# Interface edits in a nanobody against a Bradyrhizobium helix-turn-helix protein

The starting design is a 113-residue nanobody, modelled with its CDR2, CDR3 and adjoining framework against the helices and loops of a helix-turn-helix domain-containing protein from Bradyrhizobium. Every structure and binding verdict here comes from computation, not experiment.

Target sequence: MGRRFASLGLDEVERAELTSLASRRSTAQALALRARIILACAVGEQSKVVATRLGIDPDTVGKWRRRFAEHRLGGLWEPRSGTPRCETGTRPS

Starting nanobody: QVQLQESGGGLVQPGGSLRLSCAASGTTVRYRAMGWYRQAPGKERELVASIYSGGGLLYAESVEGRFTISRDNVKNTLYLQMNSLKPEDTAMYYCRDSETRSWGQGTQVTVSS

Here is the predicted structure of the unmutated complex.
Amino acid sequence: MGRRFASLGLDEVERAELTSLASRRSTAQALALRARIILACAVGEQSKVVATRLGIDPDTVGKWRRRFAEHRLGGLWEPRSGTPRCETGTRPS
Amino acid sequence: QVQLQESGGGLVQPGGSLRLSCAASGTTVRYRAMGWYRQAPGKERELVASIYSGGGLLYAESVEGRFTISRDNVKNTLYLQMNSLKPEDTAMYYCRDSETRSWGQGTQVTVSS
């Protein structure tokens, strides 16, 4: 069951930067993968389809899509432990 | 509203140095993905350098080793130190906040012999 997402709506700068990250030999593998995830999601592919094509867990695709929707290019990196993981602090779980 | 104001451009000889500044208001520069981009006449805007929320950096291959992106969280300012400037670095340089996709007005850098 693929989740339908609103288009990420990449502008020209975002598309070029993501394309560069995905293709350059100097890009760390994790970052290059995340860039590929976002590029695939931007054309409207469902997370399950993207996950199958890239050979990764659909939950991973969903995570990076959501981070990009919230933070754009800033979502390509995980928060450090020395800063709050949530912007407003911890929530009970 | 995020507002970005670039400064520090100018005319410089090949081999010279400039430091560009991007003063931010309406947001903090700390922990934000921000970057410098440039556009030369007749060319498309291109990435020069980015700094990401986790501290990762990305440089265009043409500037790597010559340019350094940094930020000063006290002054709320993003910097681009440009060393060993070449004529092909001539362009309008723009600061950008990636989360809001906001641009500054740009500052002109001209490198000519």

Residues are numbered sequentially along each chain, not by an antibody scheme. The interface centres on the target's helical Glu17, which accepts hydrogen bonds from binder Tyr37, Ser50 and Tyr52. Nearby, binder Tyr37 and Trp103 cover target Val13, while binder Arg96 and Arg101 form salt bridges with target Asp11 and Glu14, respectively.

## Round 1: S53G

With S53G in CDR2, predicted affinity is higher, and the edit is carried forward. The serine only grazes target Gly74 and Trp77, and glycine stays marginal. However, binder Tyr31 now rests against target Trp77, and binder Ala33 against target Leu73. A more flexible backbone may let these CDR1 residues settle.

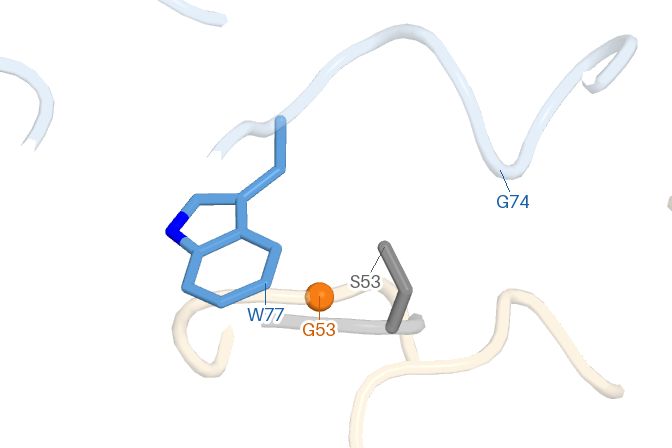
S53G beside target Gly74 and Trp77, with the old side chain gray, the new one orange and target residues blue. These views use one predicted model apiece and draw its polar contacts as dashes; some don't hold up in repeat predictions, and the text doesn't count them.

## Round 2: L58Y

L58Y in CDR2 is expected to hurt badly and is dropped. Leucine lies along target Glu17, Ser20 and Leu21. Tyrosine adds hydrogen bonds to target Ser20 and Arg24, but binder Tyr31 loses target Trp77, and binder Arg101 loses a salt bridge to target Asp11. Accommodating the ring apparently costs more than it returns.

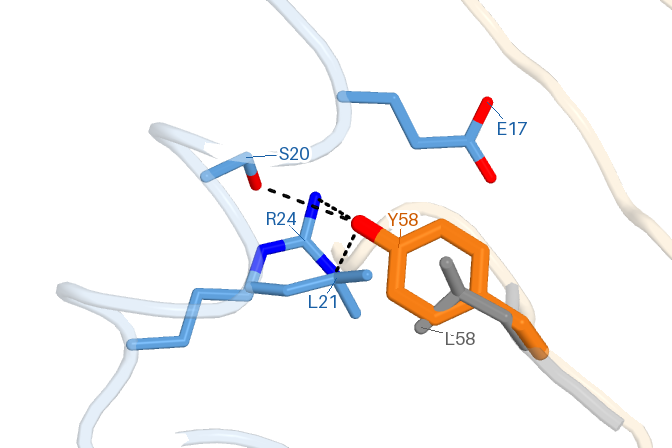
L58Y with target Glu17, Ser20, Leu21 and Arg24, the old binder overlaid on the new pose.

## Round 3: S50N

S50N in CDR2 lowers predicted affinity, so serine stays. Both side chains hydrogen-bond to target Glu17, and the larger asparagine also presses against it. The contacts alone do not explain the decline.

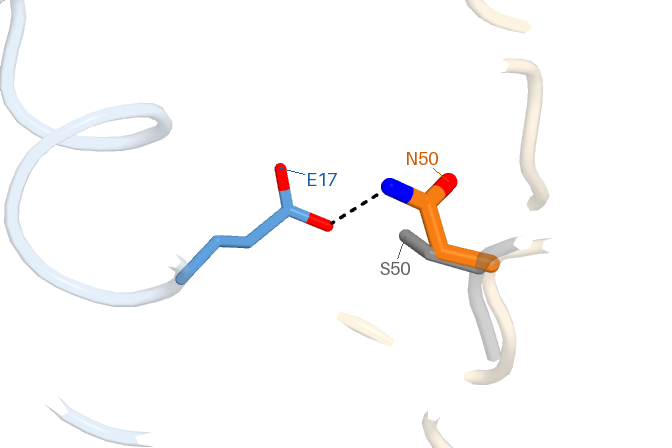
S50N beside target Glu17.

## Round 4: E99Y

By the model, E99Y in CDR3 makes binding less likely, and it is discarded. Tyrosine still touches target His71 but lacks glutamate's hydrogen bond to it. The pose also shifts, parting binder Tyr31 from target Trp77, which suggests the ring fits poorly here.

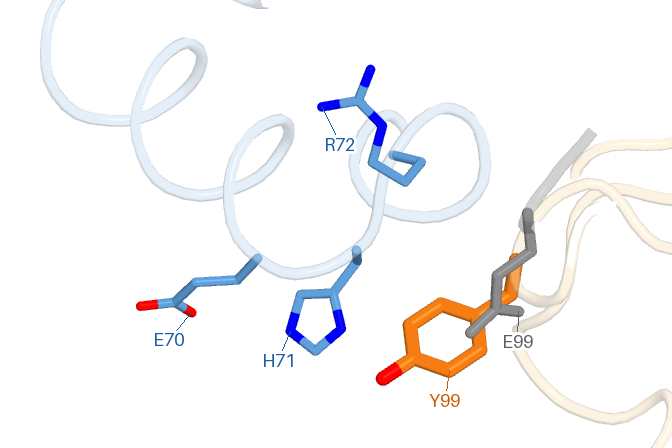
E99Y with target Glu70, His71 and Arg72.

## Round 5: Y31K and Y52G

Together, Y31K in CDR1 and Y52G in CDR2 give far lower predicted affinity, and neither is kept. Lysine gives up the aromatic contact with target Trp77. Glycine cannot replace binder Tyr52, which both hydrogen-bonds to target Glu17 and covers target Leu21. The pose shifts, and this round cannot divide the blame between the edits.

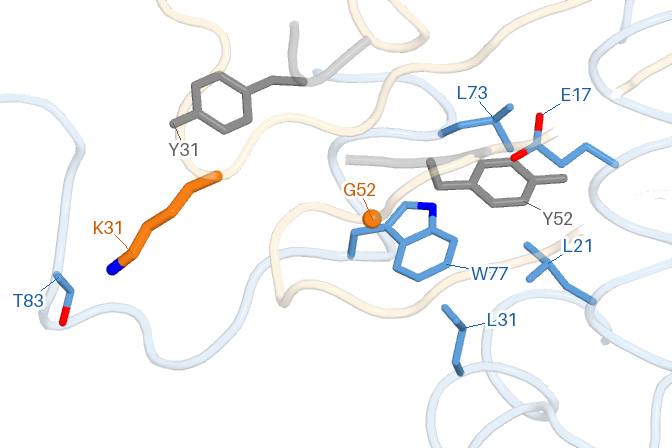
Y31K and Y52G with target Glu17, Leu21, Trp77 and Thr83.

## Round 6: A33Y

A33Y in CDR1 is expected to hurt, leaving the running best unchanged. The new tyrosine keeps alanine's contact with target Leu73 and hydrogen-bonds to target Glu17. Meanwhile, binder Tyr52 trades its Glu17 bond and Leu21 contact on the target for Trp77, which binder Tyr31 releases. The added ring seems to displace a well-placed neighbour.

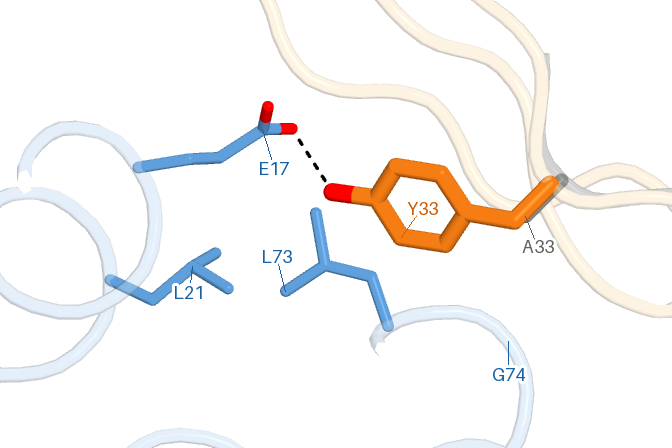
A33Y with target Glu17, Leu21, Leu73 and Gly74, the old binder overlaid on the new pose.

## Round 7: G54L

G54L in CDR2 leaves predicted affinity about the same and is not adopted. Glycine only brushes target Trp77, whereas leucine reaches target Arg85, and binder Arg101 fits closer to target Glu14. The leucine's contact may be too peripheral to matter.

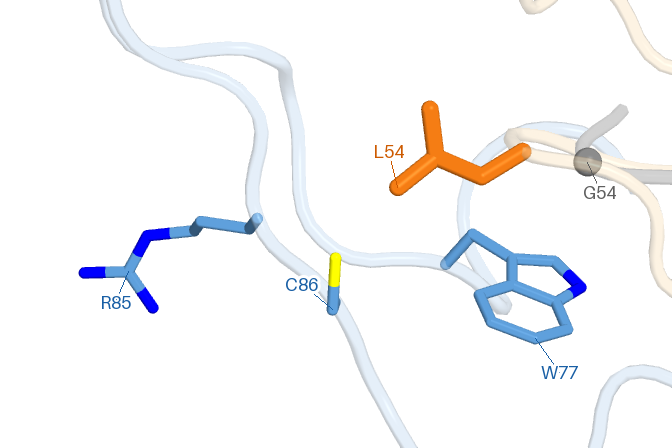
G54L with target Trp77, Arg85 and Cys86.

## Round 8: Y52V

Predicted affinity is far lower with Y52V, so tyrosine remains. Valine scarcely reaches target Glu17 and loses target Leu21, while binder Tyr31 and Leu58 lose target Trp77 and Ser20, respectively. This single edit isolates position 52, whose value probably lies in pairing a hydroxyl for the carboxylate with a ring for the leucine.

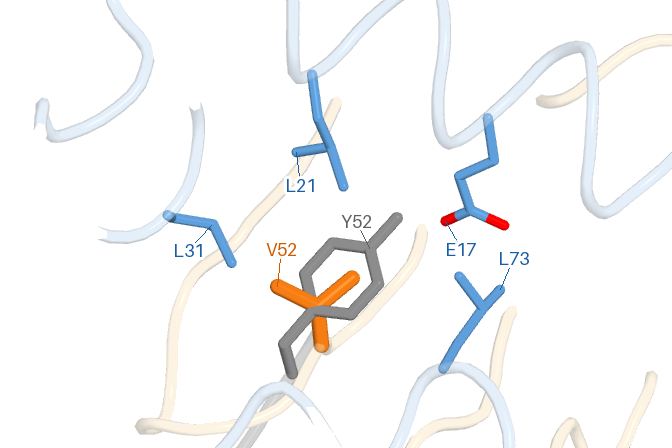
Y52V with target Glu17, Leu21, Leu31 and Leu73.

## Round 9: G56A and E99N

G56A in CDR2 and E99N in CDR3 are jointly expected to help, and both enter the running best. Alanine, like glycine, merely skims target Leu31, and asparagine gives up the hydrogen bond to target His71. Binder Arg101 gains close contact with target Glu14, while binder Glu64 loses a salt bridge to target Arg24. These changes do not clearly explain the gain, and neither edit can be credited alone.

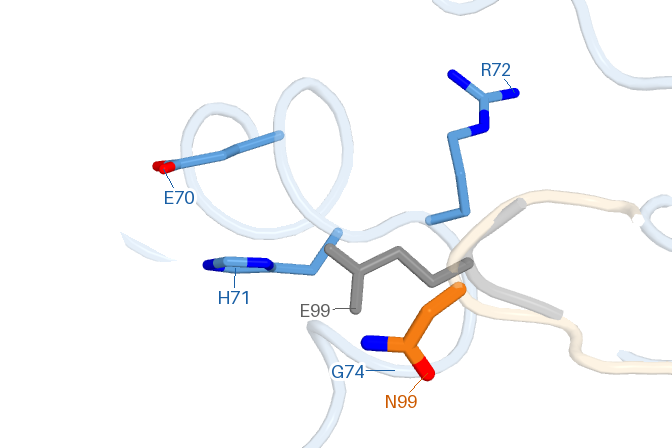
E99N with target Glu70, His71, Arg72 and Gly74.

## Round 10: Y52D and G54T

With Y52D and G54T in CDR2, the design is far less likely to bind, by the model, and is set aside. No reliable pose emerges, so new contacts cannot be read. Aspartate removes the tyrosine that engages target Glu17 and Leu21 and could repel the glutamate, although threonine's share is unknown.

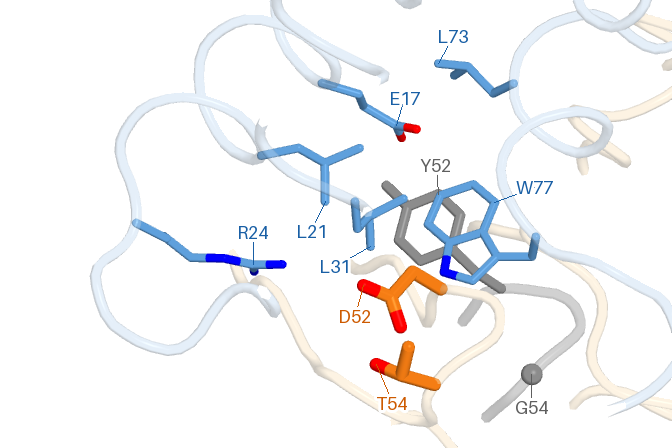
Y52D and G54T with target Glu17, Leu21, Arg24 and Trp77.

## Round 11: Y31V and Y52N

Y31V with Y52N sharply lowers predicted affinity, and both are dropped. The tyrosines engage target Trp77, Glu17 and Leu21, whereas neither replacement holds a consistent contact. The pose shifts, and binder Ser50 also loses its bond to target Glu17. Polarity alone seems insufficient at position 52, though the paired edit clouds that inference.

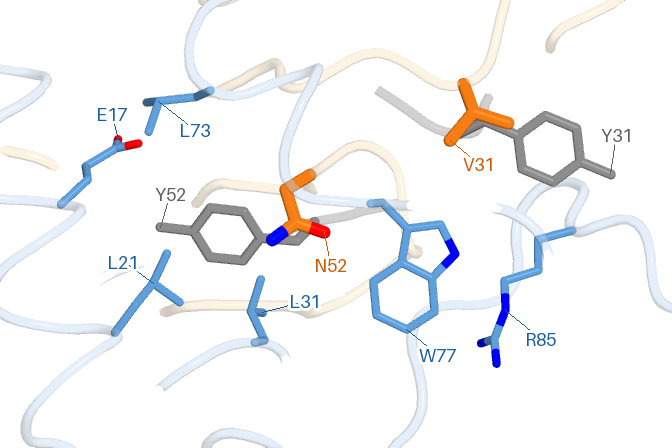
Y31V and Y52N with target Glu17, Leu21, Leu73 and Trp77.

## Round 12: S98M

S98M in CDR3 is expected to hurt and is not retained. Methionine keeps serine's contact with target Leu73 and extends to target Glu17, which binder Leu58 now also touches. A long nonpolar chain may crowd the hydrogen-bonded carboxylate.

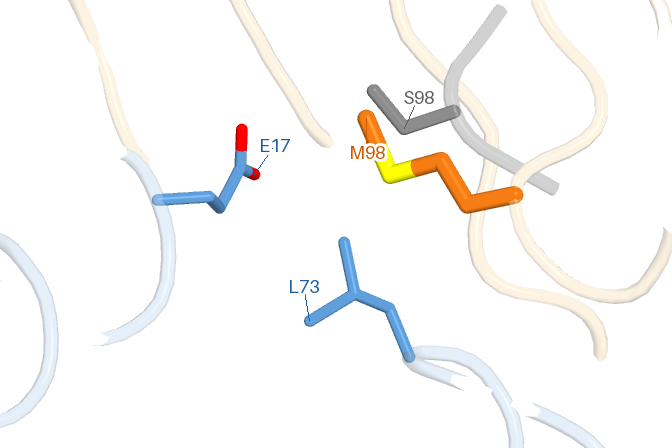
S98M with target Glu17 and Leu73.

## Round 13: R101N

Predicted affinity is essentially unchanged by R101N in CDR3, and arginine stays. Its salt bridges to target Asp11 and Glu14 and its bond to the target Gly9 backbone give way to a hydrogen bond with Glu14. Removing a positive charge near target Arg72 may offset those losses.

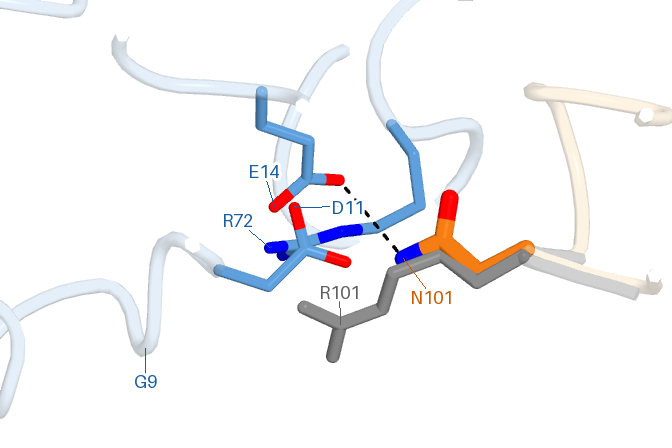
R101N with target Gly9, Asp11, Glu14 and Arg72.

## Round 14: S98N

S98N raises predicted affinity and joins the running best. Asparagine still lies against target Leu73, and their backbones now share a hydrogen bond. Binder Leu58 also gains contact with target Glu17. Because the new bond uses main-chain atoms, the side chain probably acts by favoring a suitable CDR3 conformation.

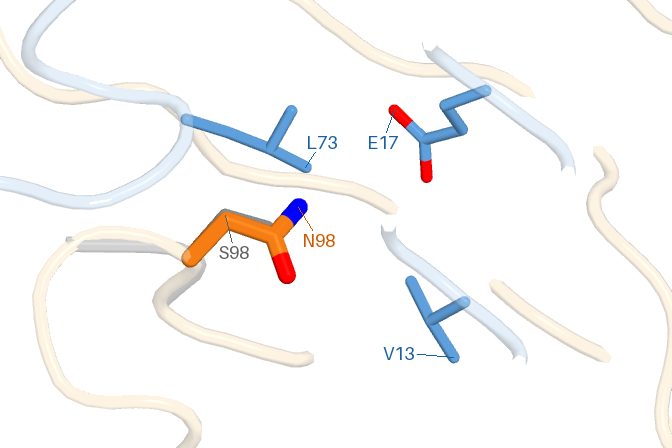
S98N with target Val13, Glu17 and Leu73.

## Round 15: A33T

A33T makes binding less likely in the model, so alanine is kept. Either residue touches target Leu73, and the contacts show no cause. Taken with A33Y, the result suggests little room at this position.

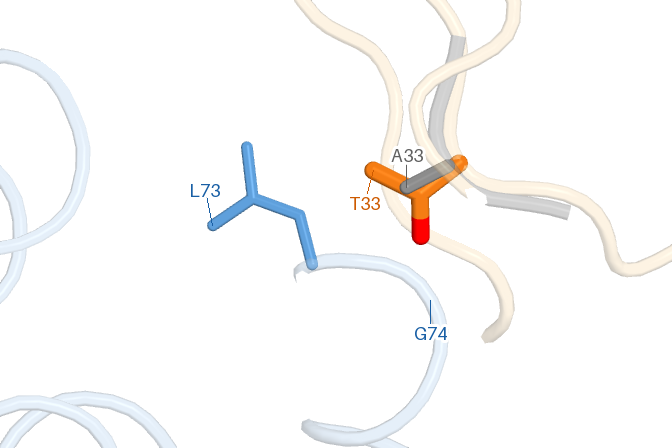
A33T with target Leu73 and Gly74.

## Round 16: L58Y and N98Y

Combining L58Y and N98Y gives much lower predicted affinity, and the running best stands. Binder Tyr58 keeps target Leu21 but leaves Glu17, Ser20 and Arg24 for Thr27, Ala28 and Leu31. Binder Tyr98 loses the backbone bond to target Leu73, and binder Tyr37 and Ala33 lose target Glu17 and Leu73, respectively. L58Y fares badly alone in round 2, so the part played by N98Y is uncertain.

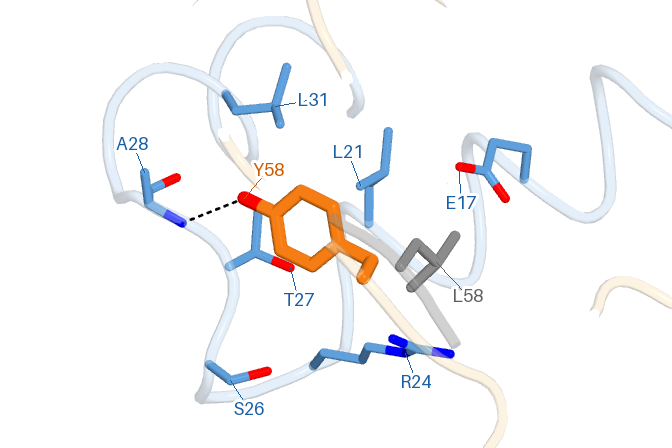
L58Y with target Glu17, Leu21, Arg24, Thr27, Ala28 and Leu31.

## Round 17: Y31N

Y31N in CDR1 is expected to make little difference and is not adopted. Asparagine maintains tyrosine's contact with target Trp77, so a ring appears unnecessary here. Alongside round 8, this points to position 52 as the likelier source of the losses in rounds 5 and 11.

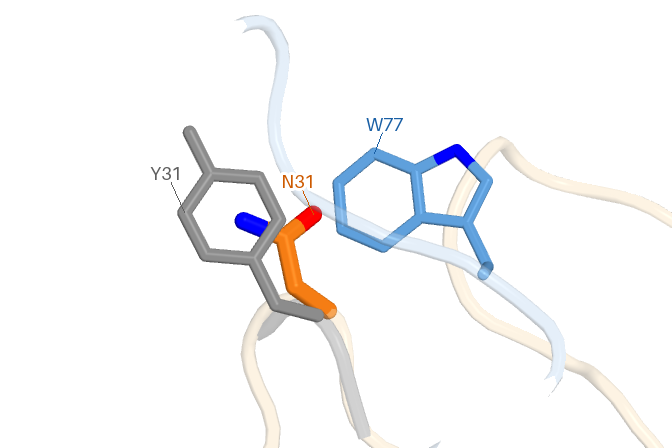
Y31N beside target Trp77.

## The final design and what the target favors

The best design overall is that of round 14, carrying S53G, G56A, S98N and E99N. Its predicted affinity is far higher than the starting design's, and its interface is modelled with confidence.

Final nanobody: QVQLQESGGGLVQPGGSLRLSCAASGTTVRYRAMGWYRQAPGKERELVASIYGGGALLYAESVEGRFTISRDNVKNTLYLQMNSLKPEDTAMYYCRDNNTRSWGQGTQVTVSS

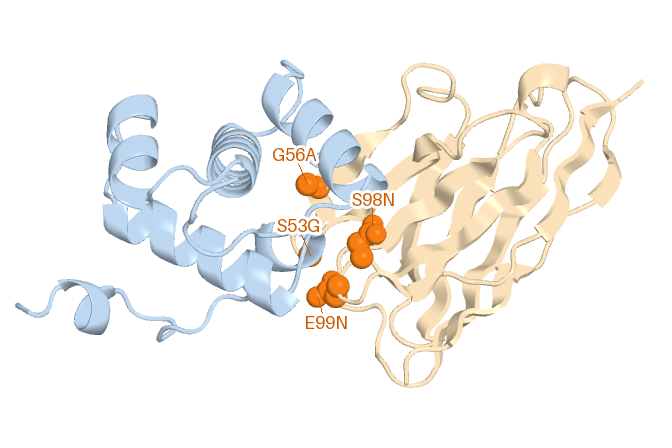
The final complex, with the target pale blue, the binder pale orange and side chains that differ from the start as orange spheres.

The predictions favor a binder that surrounds target Glu17 with hydroxyl groups, here from Tyr37, Ser50 and Tyr52. Binder Tyr52, which also covers target Leu21, has the strongest support, since every design lacking it fares far worse. Leucine at binder position 58 suits the same helical face. Binder Tyr37, Leu47, Tyr59, Arg96 and Trp103 also contact the target, but their importance is untested.

Around target Leu73 and Trp77, the predictions favor small binder residues, alanine at 33 and glycine at 53, together with asparagine at 98. Binder Ala56 and Asn99 are supported only as a pair, while positions 31, 54 and 101 each tolerate the one substitution tried alone. The predictions argue against replacing Tyr52, enlarging 33 or 50, or placing methionine at 98 or tyrosine at 58 or 99, even where the larger side chain adds contacts of its own.